# Mutating a minibinder against an IclR-type helix-turn-helix protein

The binder covers a largely hydrophobic surface of the target, built from two helical segments and the loops around them, with polar side chains and exposed backbone groups among the apolar ones. The target is an HTH iclR-type domain-containing protein from Bilophila, possibly just one domain of it.

Target sequence: MAELFSSTPYAALTARERIWAAIREMKTVTVREVADRCDAKADAVRGYFTGLVAAGVLDVIHRGTGGKHSVYTLKRDLGVHAPRVRRDGTFLPDSVRSRLWNAMPIFGVFTARDLAMSTTLAESPVSYAEALDYCRWLAQAGYLRDLGDEKFRFIPARHTGVKAPQIVRVTQVYDPNIDKVVTSGQPQGRDDE

Starting binder, 80 residues: MKKRIRVVEITGEQIVSEEDLKIIEFRVEGAKNFKQLHKEMGEGFKDFELNKSVRFNPETGEYDVKVVLRLYYEEEEEEQ

Co-folded model of the target and the binder:
Amino acid sequence: MAELFSSTPYAALTARERIWAAIREMKTVTVREVADRCDAKADAVRGYFTGLVAAGVLDVIHRGTGGKHSVYTLKRDLGVHAPRVRRDGTFLPDSVRSRLWNAMPIFGVFTARDLAMSTTLAESPVSYAEALDYCRWLAQAGYLRDLGDEKFRFIPARHTGVKAPQIVRVTQVYDPNIDKVVTSGQPQGRDDE
Amino acid sequence: MKKRIRVVEITGEQIVSEEDLKIIEFRVEGAKNFKQLHKEMGEGFKDFELNKSVRFNPETGEYDVKVVLRLYYEEEEEEQ
């Protein structure tokens, strides 16, 4: 059974998402423990912990001295979604498309206008046009049903994960001698010799 | 100068399986946390409410889920 290209059934978790899940599970951790559990670089874990401490999400209950590891405890459980945070503790908003995508299953049926209003932030506004454009692409891809009048229905069986689908451009090679697209414009490894 | 509260209400209702209900509950929790962390949703924004109600139908094994988001804005009234 040959597949020309297939989408990943579900997106793999990012390092940040794995780290956050480990913190929530273990509650009291060191950087090393989380790095080992998540197969993540200690520097990345330490950087994320620094931001979480500055944001008041983690608390340092024992500071490392003489090469000993600091011990952290989860002070505020913000839920299953890994917060995006700068090292100074400032929370960052998710991207516009991520906010739109994650709102769709909540409402099930929505207009592009209502979706934009439900997700907009002063620091990262969601325009009506941007919401509508994304909804139309997702409807073409089968994630939404277009109900007309810029209204859409989210199809729950098509929810592949928390990561928003991305709109990408591809280049294709079409061979008119056989009336076929020969490549879909994705890397083919050594085929490009 | 008088002030009033404008309410924008956004609703969704759907019938879903238990597995899909878990997805909706995950998203509702994320949306609550997101809105609590990001305090400004536009000029005059004061607060939000995000409520979910769930009703199970034992004959079909499906859930009727209704979600209501209310956004509260303070604005100045036109003088009469």

All structures here are computed, and each mutation's effect is inferred from those predictions rather than measured.

At the start, the binder's strands lay Val8, Ile10, Val67, Leu69 and Leu71 over a patch around target Ile106, Phe107, Met117 and Ser118. Its helix runs from target His159, past His81, to Phe91 and Ala122. Each step mutates the best binder so far, which we call the parent.

## Step 1: Gln14Arg/Asp20Gly/Val28Arg/Glu40Leu

This variant is predicted to bind far more weakly than the parent. In the parent, Gln14 hydrogen-bonds to the backbone of target Pro105, and Val28 grazes target Ile106. Arginine may be too long and charged for either site, but the variant has no reliable placement to check. The parent stays.

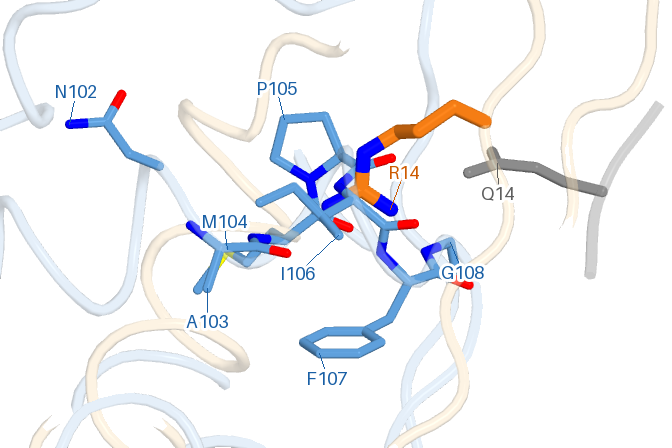
Gln14Arg, overlaid on the parent's pose near target Pro105, Ile106 and Gly108, with the old side chain gray, the new one orange and target residues blue. These views use one predicted model apiece and draw its polar contacts as dashes; the text counts only contacts that most of the models share.

## Step 2: Val28Leu/Gly30Asp

Predicted affinity increases over the parent. Gly30 hardly reaches target His81, whereas Asp30 rests against it and makes a hydrogen bond, a natural pairing of carboxylate and imidazole. Leu28 only brushes target Ile106, as valine does. The contacts point toward Asp30, though neither mutation is tested alone. Both carry forward.

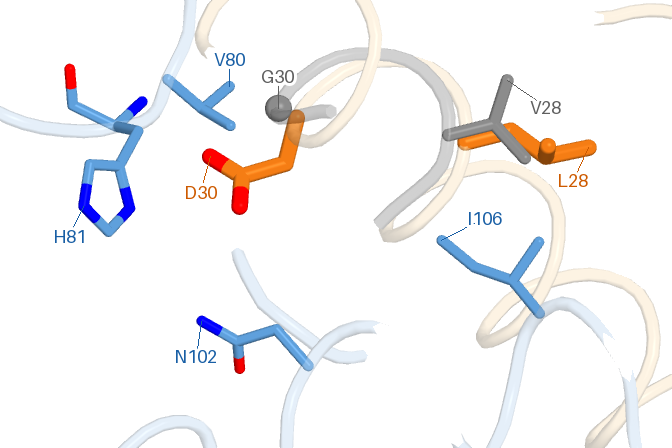
Gly30Asp and Val28Leu with target Val80, His81, Asn102 and Ile106.

## Step 3: Ile23Tyr/Asp30Met/His38Met/Gly42Trp

According to the prediction, this variant binds far worse than the parent. It also sits differently: Met30 has no lasting contact to replace the bond to target His81, and residue 38 leaves target Phe91 and Leu121 for Pro105, Phe154 and Pro156. Tyr23 finds target Asp114 and Trp42 finds target His159, apparently too little to compensate. We keep the parent.

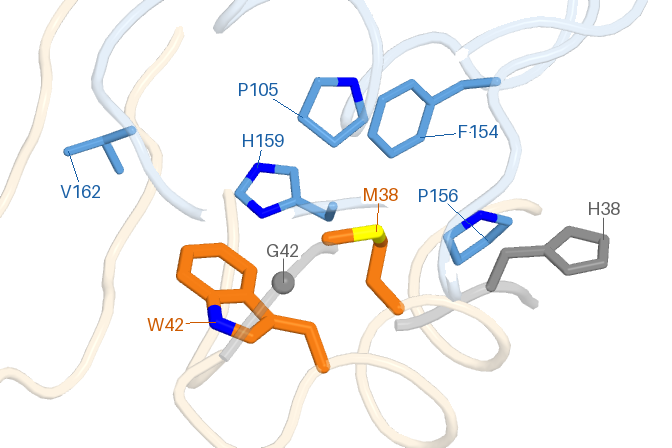
His38Met and Gly42Trp near target Pro105, Phe154, Pro156 and His159, with the parent overlaid on the variant's pose.

## Step 4: Gly12Leu/Arg27Ser/Leu28Trp/Leu37Tyr

With these mutations, binding is expected to be strongly disfavoured. The parent's Arg27 hydrogen-bonds to target Asn102 and lies against Ile106 and Val162. Serine is probably too short to cover that surface, and tryptophan next door may crowd it, but the variant's placement is too uncertain to tell. Nothing carries forward.

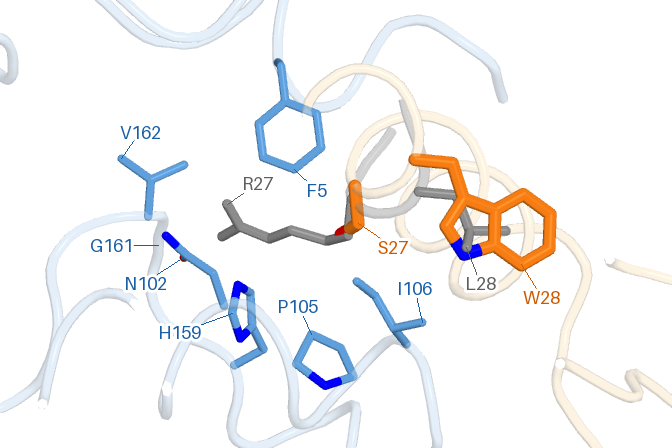
Arg27Ser and Leu28Trp, overlaid on the parent's pose near target Asn102, Ile106 and Val162.

## Step 5: Gly12Ile/Asp20Trp/His38Val/Glu40Met

Against the parent, modelled binding is much weaker, and no dependable pose emerges. The parent's His38 nestles among target Phe91, Leu92, Pro93 and Leu121 and bonds to the Leu92 backbone. Valine offers neither a ring nor a polar group, which is one possible cause among these changes. The parent stands.

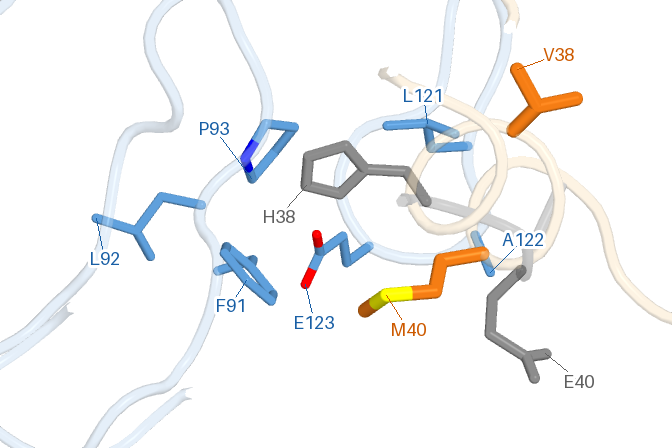
Glu40Met and His38Val, overlaid on the parent's pose near target Phe91, Leu92, Leu121 and Ala122.

## Step 6: Ile10Val/Gln14Leu/Asp20Gly/Glu40Gly

Computed affinity falls sharply, so the parent stays. Its Ile10 sits against target Phe107, Asp114, Met117 and Ser118. Valine would trim that packing, leucine cannot make Gln14's side-chain hydrogen bond, and glycines tend to loosen a helix. Without a trustworthy model of the complex, all of these remain candidates.

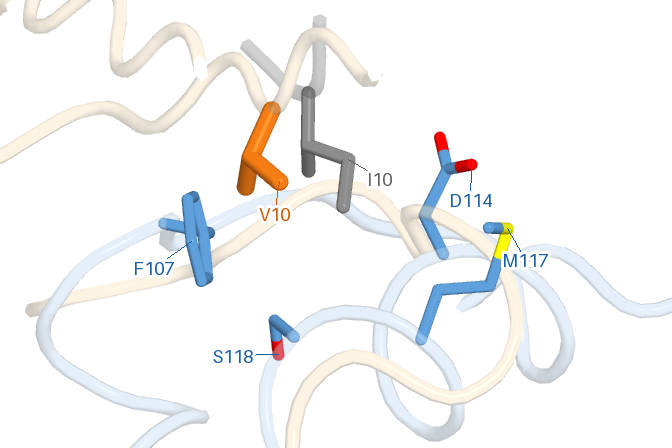
Ile10Val, overlaid on the parent's pose near target Phe107, Asp114, Met117 and Ser118.

## Step 7: Ile10His/Glu13Val/Phe34His/Gly42Met

The prediction has this variant binding far worse than the parent, with no settled position. A polar ring replaces both Ile10, on the target's Phe107 patch, and Phe34, which meets target Pro93, Arg99 and Leu121. Burying histidine without a hydrogen-bond partner could be costly, though the other mutations may contribute. The variant is dropped.

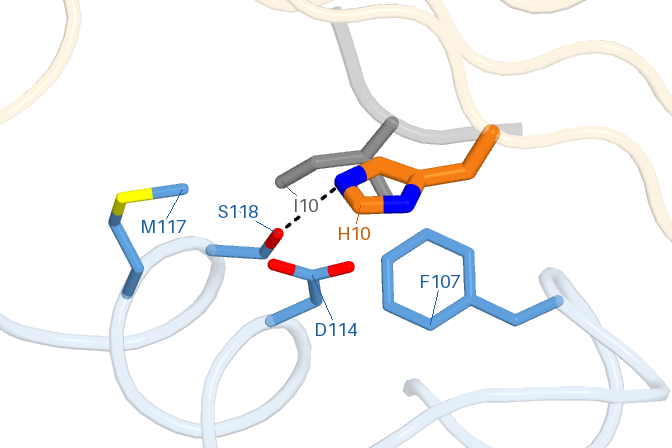
Ile10His with target Phe107, Asp114, Met117 and Ser118.

## Step 8: Glu13Asp/Phe26Leu/Leu37Gly/Val67Arg

Here the interaction is predicted to be heavily disfavoured. In the parent, Phe26 touches target Phe5 and Val80, Leu37 covers target Phe91, and Val67 lies on target Ile106 and Phe107. Shrinking the first two and putting a charge at the last plausibly undermines hydrophobic packing, although the variant cannot be placed reliably. We keep the parent.

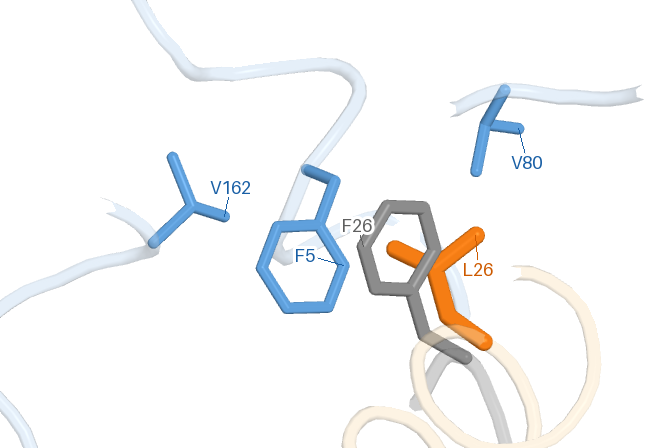
Phe26Leu, overlaid on the parent's pose near target Phe5, Val80 and Val162.

## Step 9: Gln14Asp/Lys22Val

This pair is predicted to bind much more weakly than the parent and is discarded. The variant's pose is uncertain, but the parent's Lys22 has no persistent target contact, so suspicion falls on position 14. Aspartate is shorter than glutamine and lacks its amide donor for the backbone of target Pro105. Valine, a poor helix former, could also hurt.

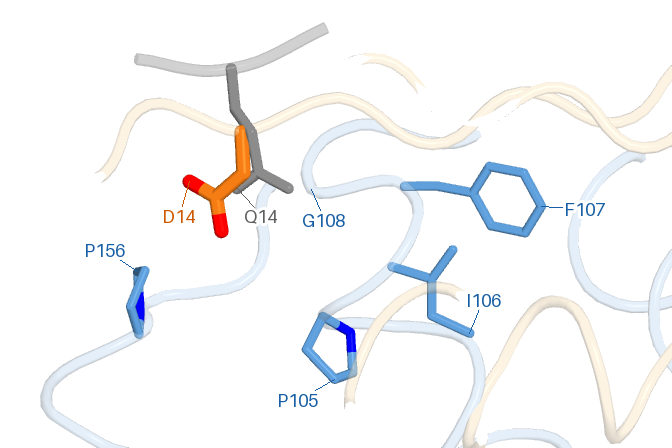
Gln14Asp, overlaid on the parent's pose near target Pro105, Ile106, Phe107 and Gly108.

## Step 10: Arg27Leu/His38Phe

Predicted affinity is roughly maintained. Leu27 gives up the hydrogen bond to target Asn102 but lies against Asn102, Pro105 and Ile106. Phe38 takes over the histidine's site, losing the bond to the backbone of target Leu92 and adding contact with Glu123. Packing seems to offset the lost polar bonds, and the parent stays.

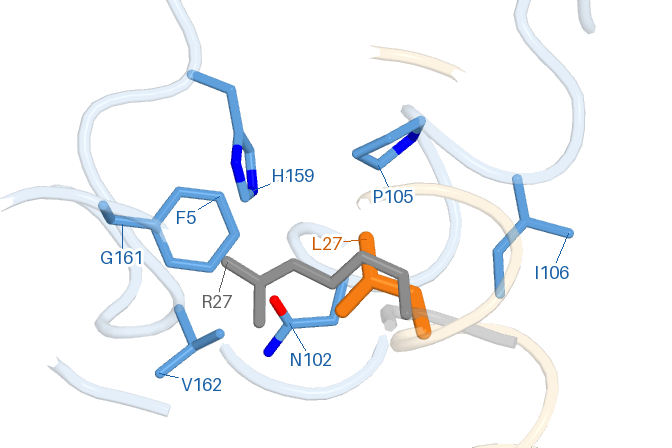
Arg27Leu with target Asn102, Pro105, Ile106 and Val162.

## Step 11: Asp20Met/Leu28Val/Leu37Ile/Glu43Ser

By the prediction, this variant binds better than the parent. Where Asp20 only skims target Pro156, Met20 settles on Pro105, Phe154 and Pro156, an apolar surface suited to its flexible chain. Ile37 keeps target Phe91 and adds Leu78, the restored Val28 rests on target Ile106, and Ser43 has no consistent contact. Broader hydrophobic coverage probably explains the gain, despite some contacts lost elsewhere. This becomes the parent.

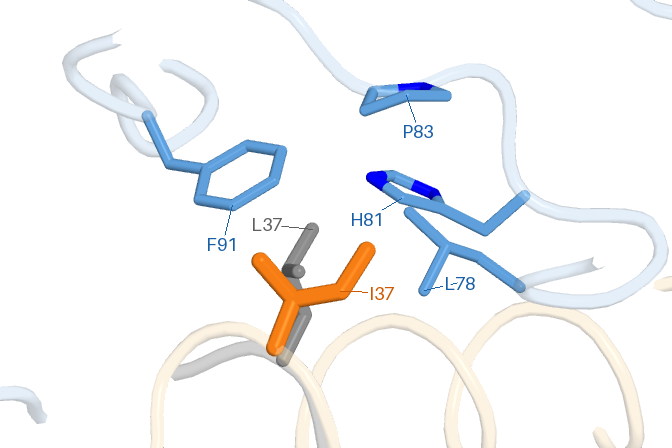
Leu37Ile with target Leu78, His81, Pro83 and Phe91.

## Step 12: Arg27Leu/Gln36Glu/His38Phe/Met41Gln

With this set, binding is expected to be favoured over the parent. Leu27 and Phe38 sit much as in step 10. Met41 hovers loosely near target Leu121, whereas Gln41 lies against target Phe91 and hydrogen-bonds to its backbone. Glu36 just reaches target Arg76, and binder Phe34 shifts onto target Pro83.

Since Arg27Leu/His38Phe is about neutral in step 10, Gln41 is an attractive explanation, but the parent differs and Glu36 arrives with it. All four mutations carry forward.

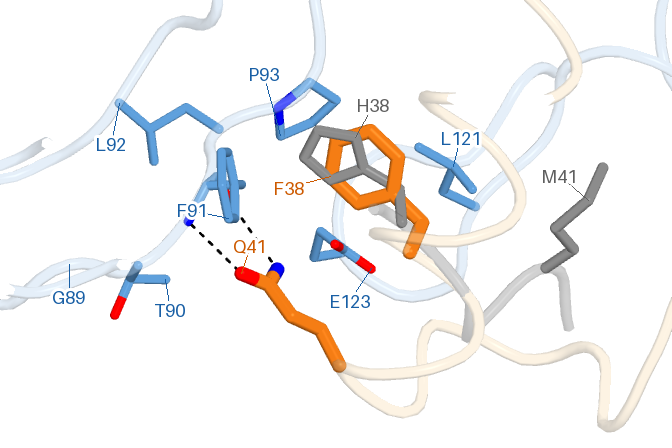
His38Phe and Met41Gln with target Phe91, Leu92, Pro93 and Leu121.

## Step 13: Ile10Tyr/Phe34Met/Lys35Gln/Gln41Leu

Compared with the parent, modelled binding is weaker. Gln35 loses lysine's hydrogen bond to the backbone of target Ser118, and Leu41 still touches target Phe91 but cannot bond to it. Tyr10 keeps isoleucine's partners, yet binder Val8 and Val67 lose contacts, perhaps displaced by the ring. Met34 moves toward target Asp94 and Arg99, while binder Asp30 comes near the like-charged Asp94. Any of these could contribute, and the parent stays.

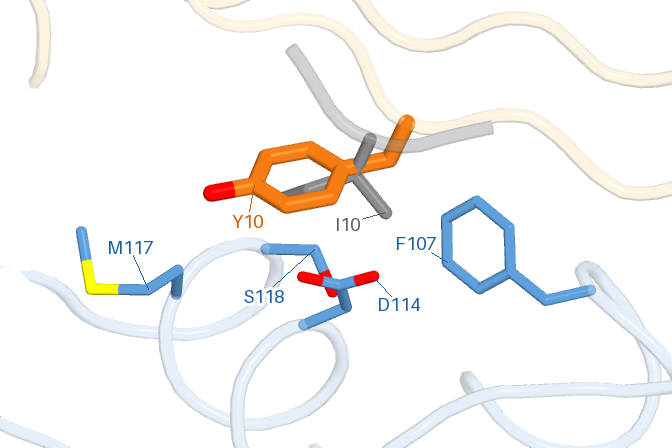
Ile10Tyr with target Phe107, Asp114, Met117 and Ser118.

## Step 14: Met20Phe/Asp30Leu/Ile37Lys/Leu69Val

Computed affinity drops steeply, leaving no credible pose. Judging from the parent, lysine would bring charge to target Leu78 and Phe91, valine would reach less far toward target Phe107, and target His81 would lose its aspartate neighbour. Rigid phenylalanine may also fit target Pro105 and Pro156 less well than methionine. None is kept.

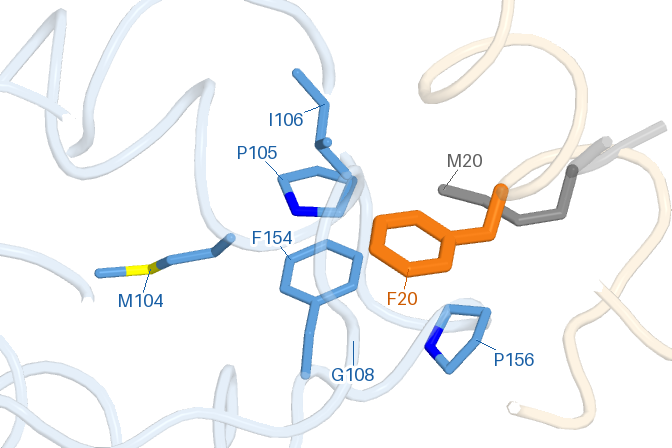
Met20Phe, overlaid on the parent's pose near target Pro105, Phe154 and Pro156.

## Step 15: Phe34Gln/Phe45Asn

According to the prediction, this variant binds about as well as the parent. Gln34 keeps target His81 but lets go of Pro83, and Asn45 loses only a glancing contact with target Leu121. Neither aromatic ring appears essential in this background. The parent is retained.

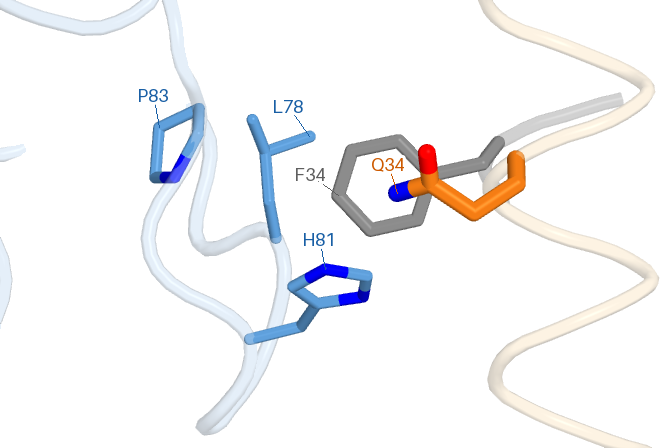
Phe34Gln with target Leu78, His81 and Pro83.

## What this target wants from a binder

The best design comes from step 12 and is predicted to bind far better than the start, with a confidently modelled interface. Its net mutations are Asp20Met/Arg27Leu/Gly30Asp/Gln36Glu/Leu37Ile/His38Phe/Met41Gln/Glu43Ser.

Final sequence: MKKRIRVVEITGEQIVSEEMLKIIEFLVEDAKNFKEIFKEQGSGFKDFELNKSVRFNPETGEYDVKVVLRLYYEEEEEEQ

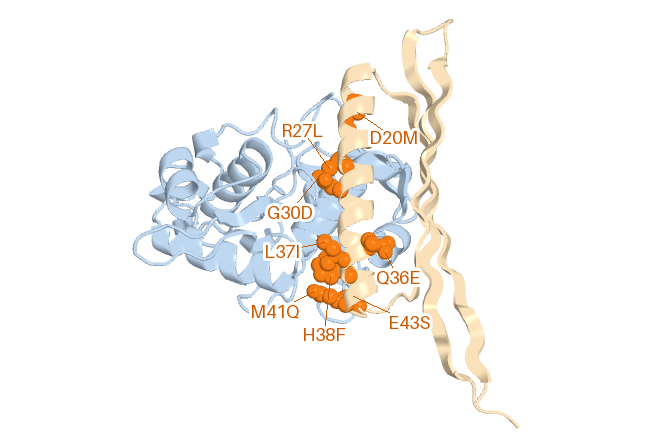
The whole final complex, with the target pale blue, the binder pale orange and side chains that differ from the start as orange spheres.

The predictions favour aliphatic strand residues, Val8, Ile10, Val67 and Leu69, over the target's Phe107 and Met117 patch. Along the helix they favour further apolar coverage: Met20 on target Pro105 and Pro156, Val28 on target Ile106, and Ile37 on target Leu78 and Phe91. Binder position 27 accepts leucine or arginine, position 38 suits a phenylalanine or histidine ring, and position 34 tolerates glutamine.

Around that packing, they favour polar side chains that reach the target's backbone: Gln14 to Pro105, Asn33 to Leu78, Lys35 to Ser118 and Gln41 to Phe91. In the final model Asp30 also rests on target His81, Glu40 forms a salt bridge with target Arg76, and Ser43 bonds to target Ala122 and Glu123.

They disfavour variants that replace Gln14, put charge at binder positions 28, 37 or 67, or remove the ring at 38, and no variant replacing Ile10 matches its parent. Because the mutations always come in groups, these are patterns across variants, and each residue's share remains an inference.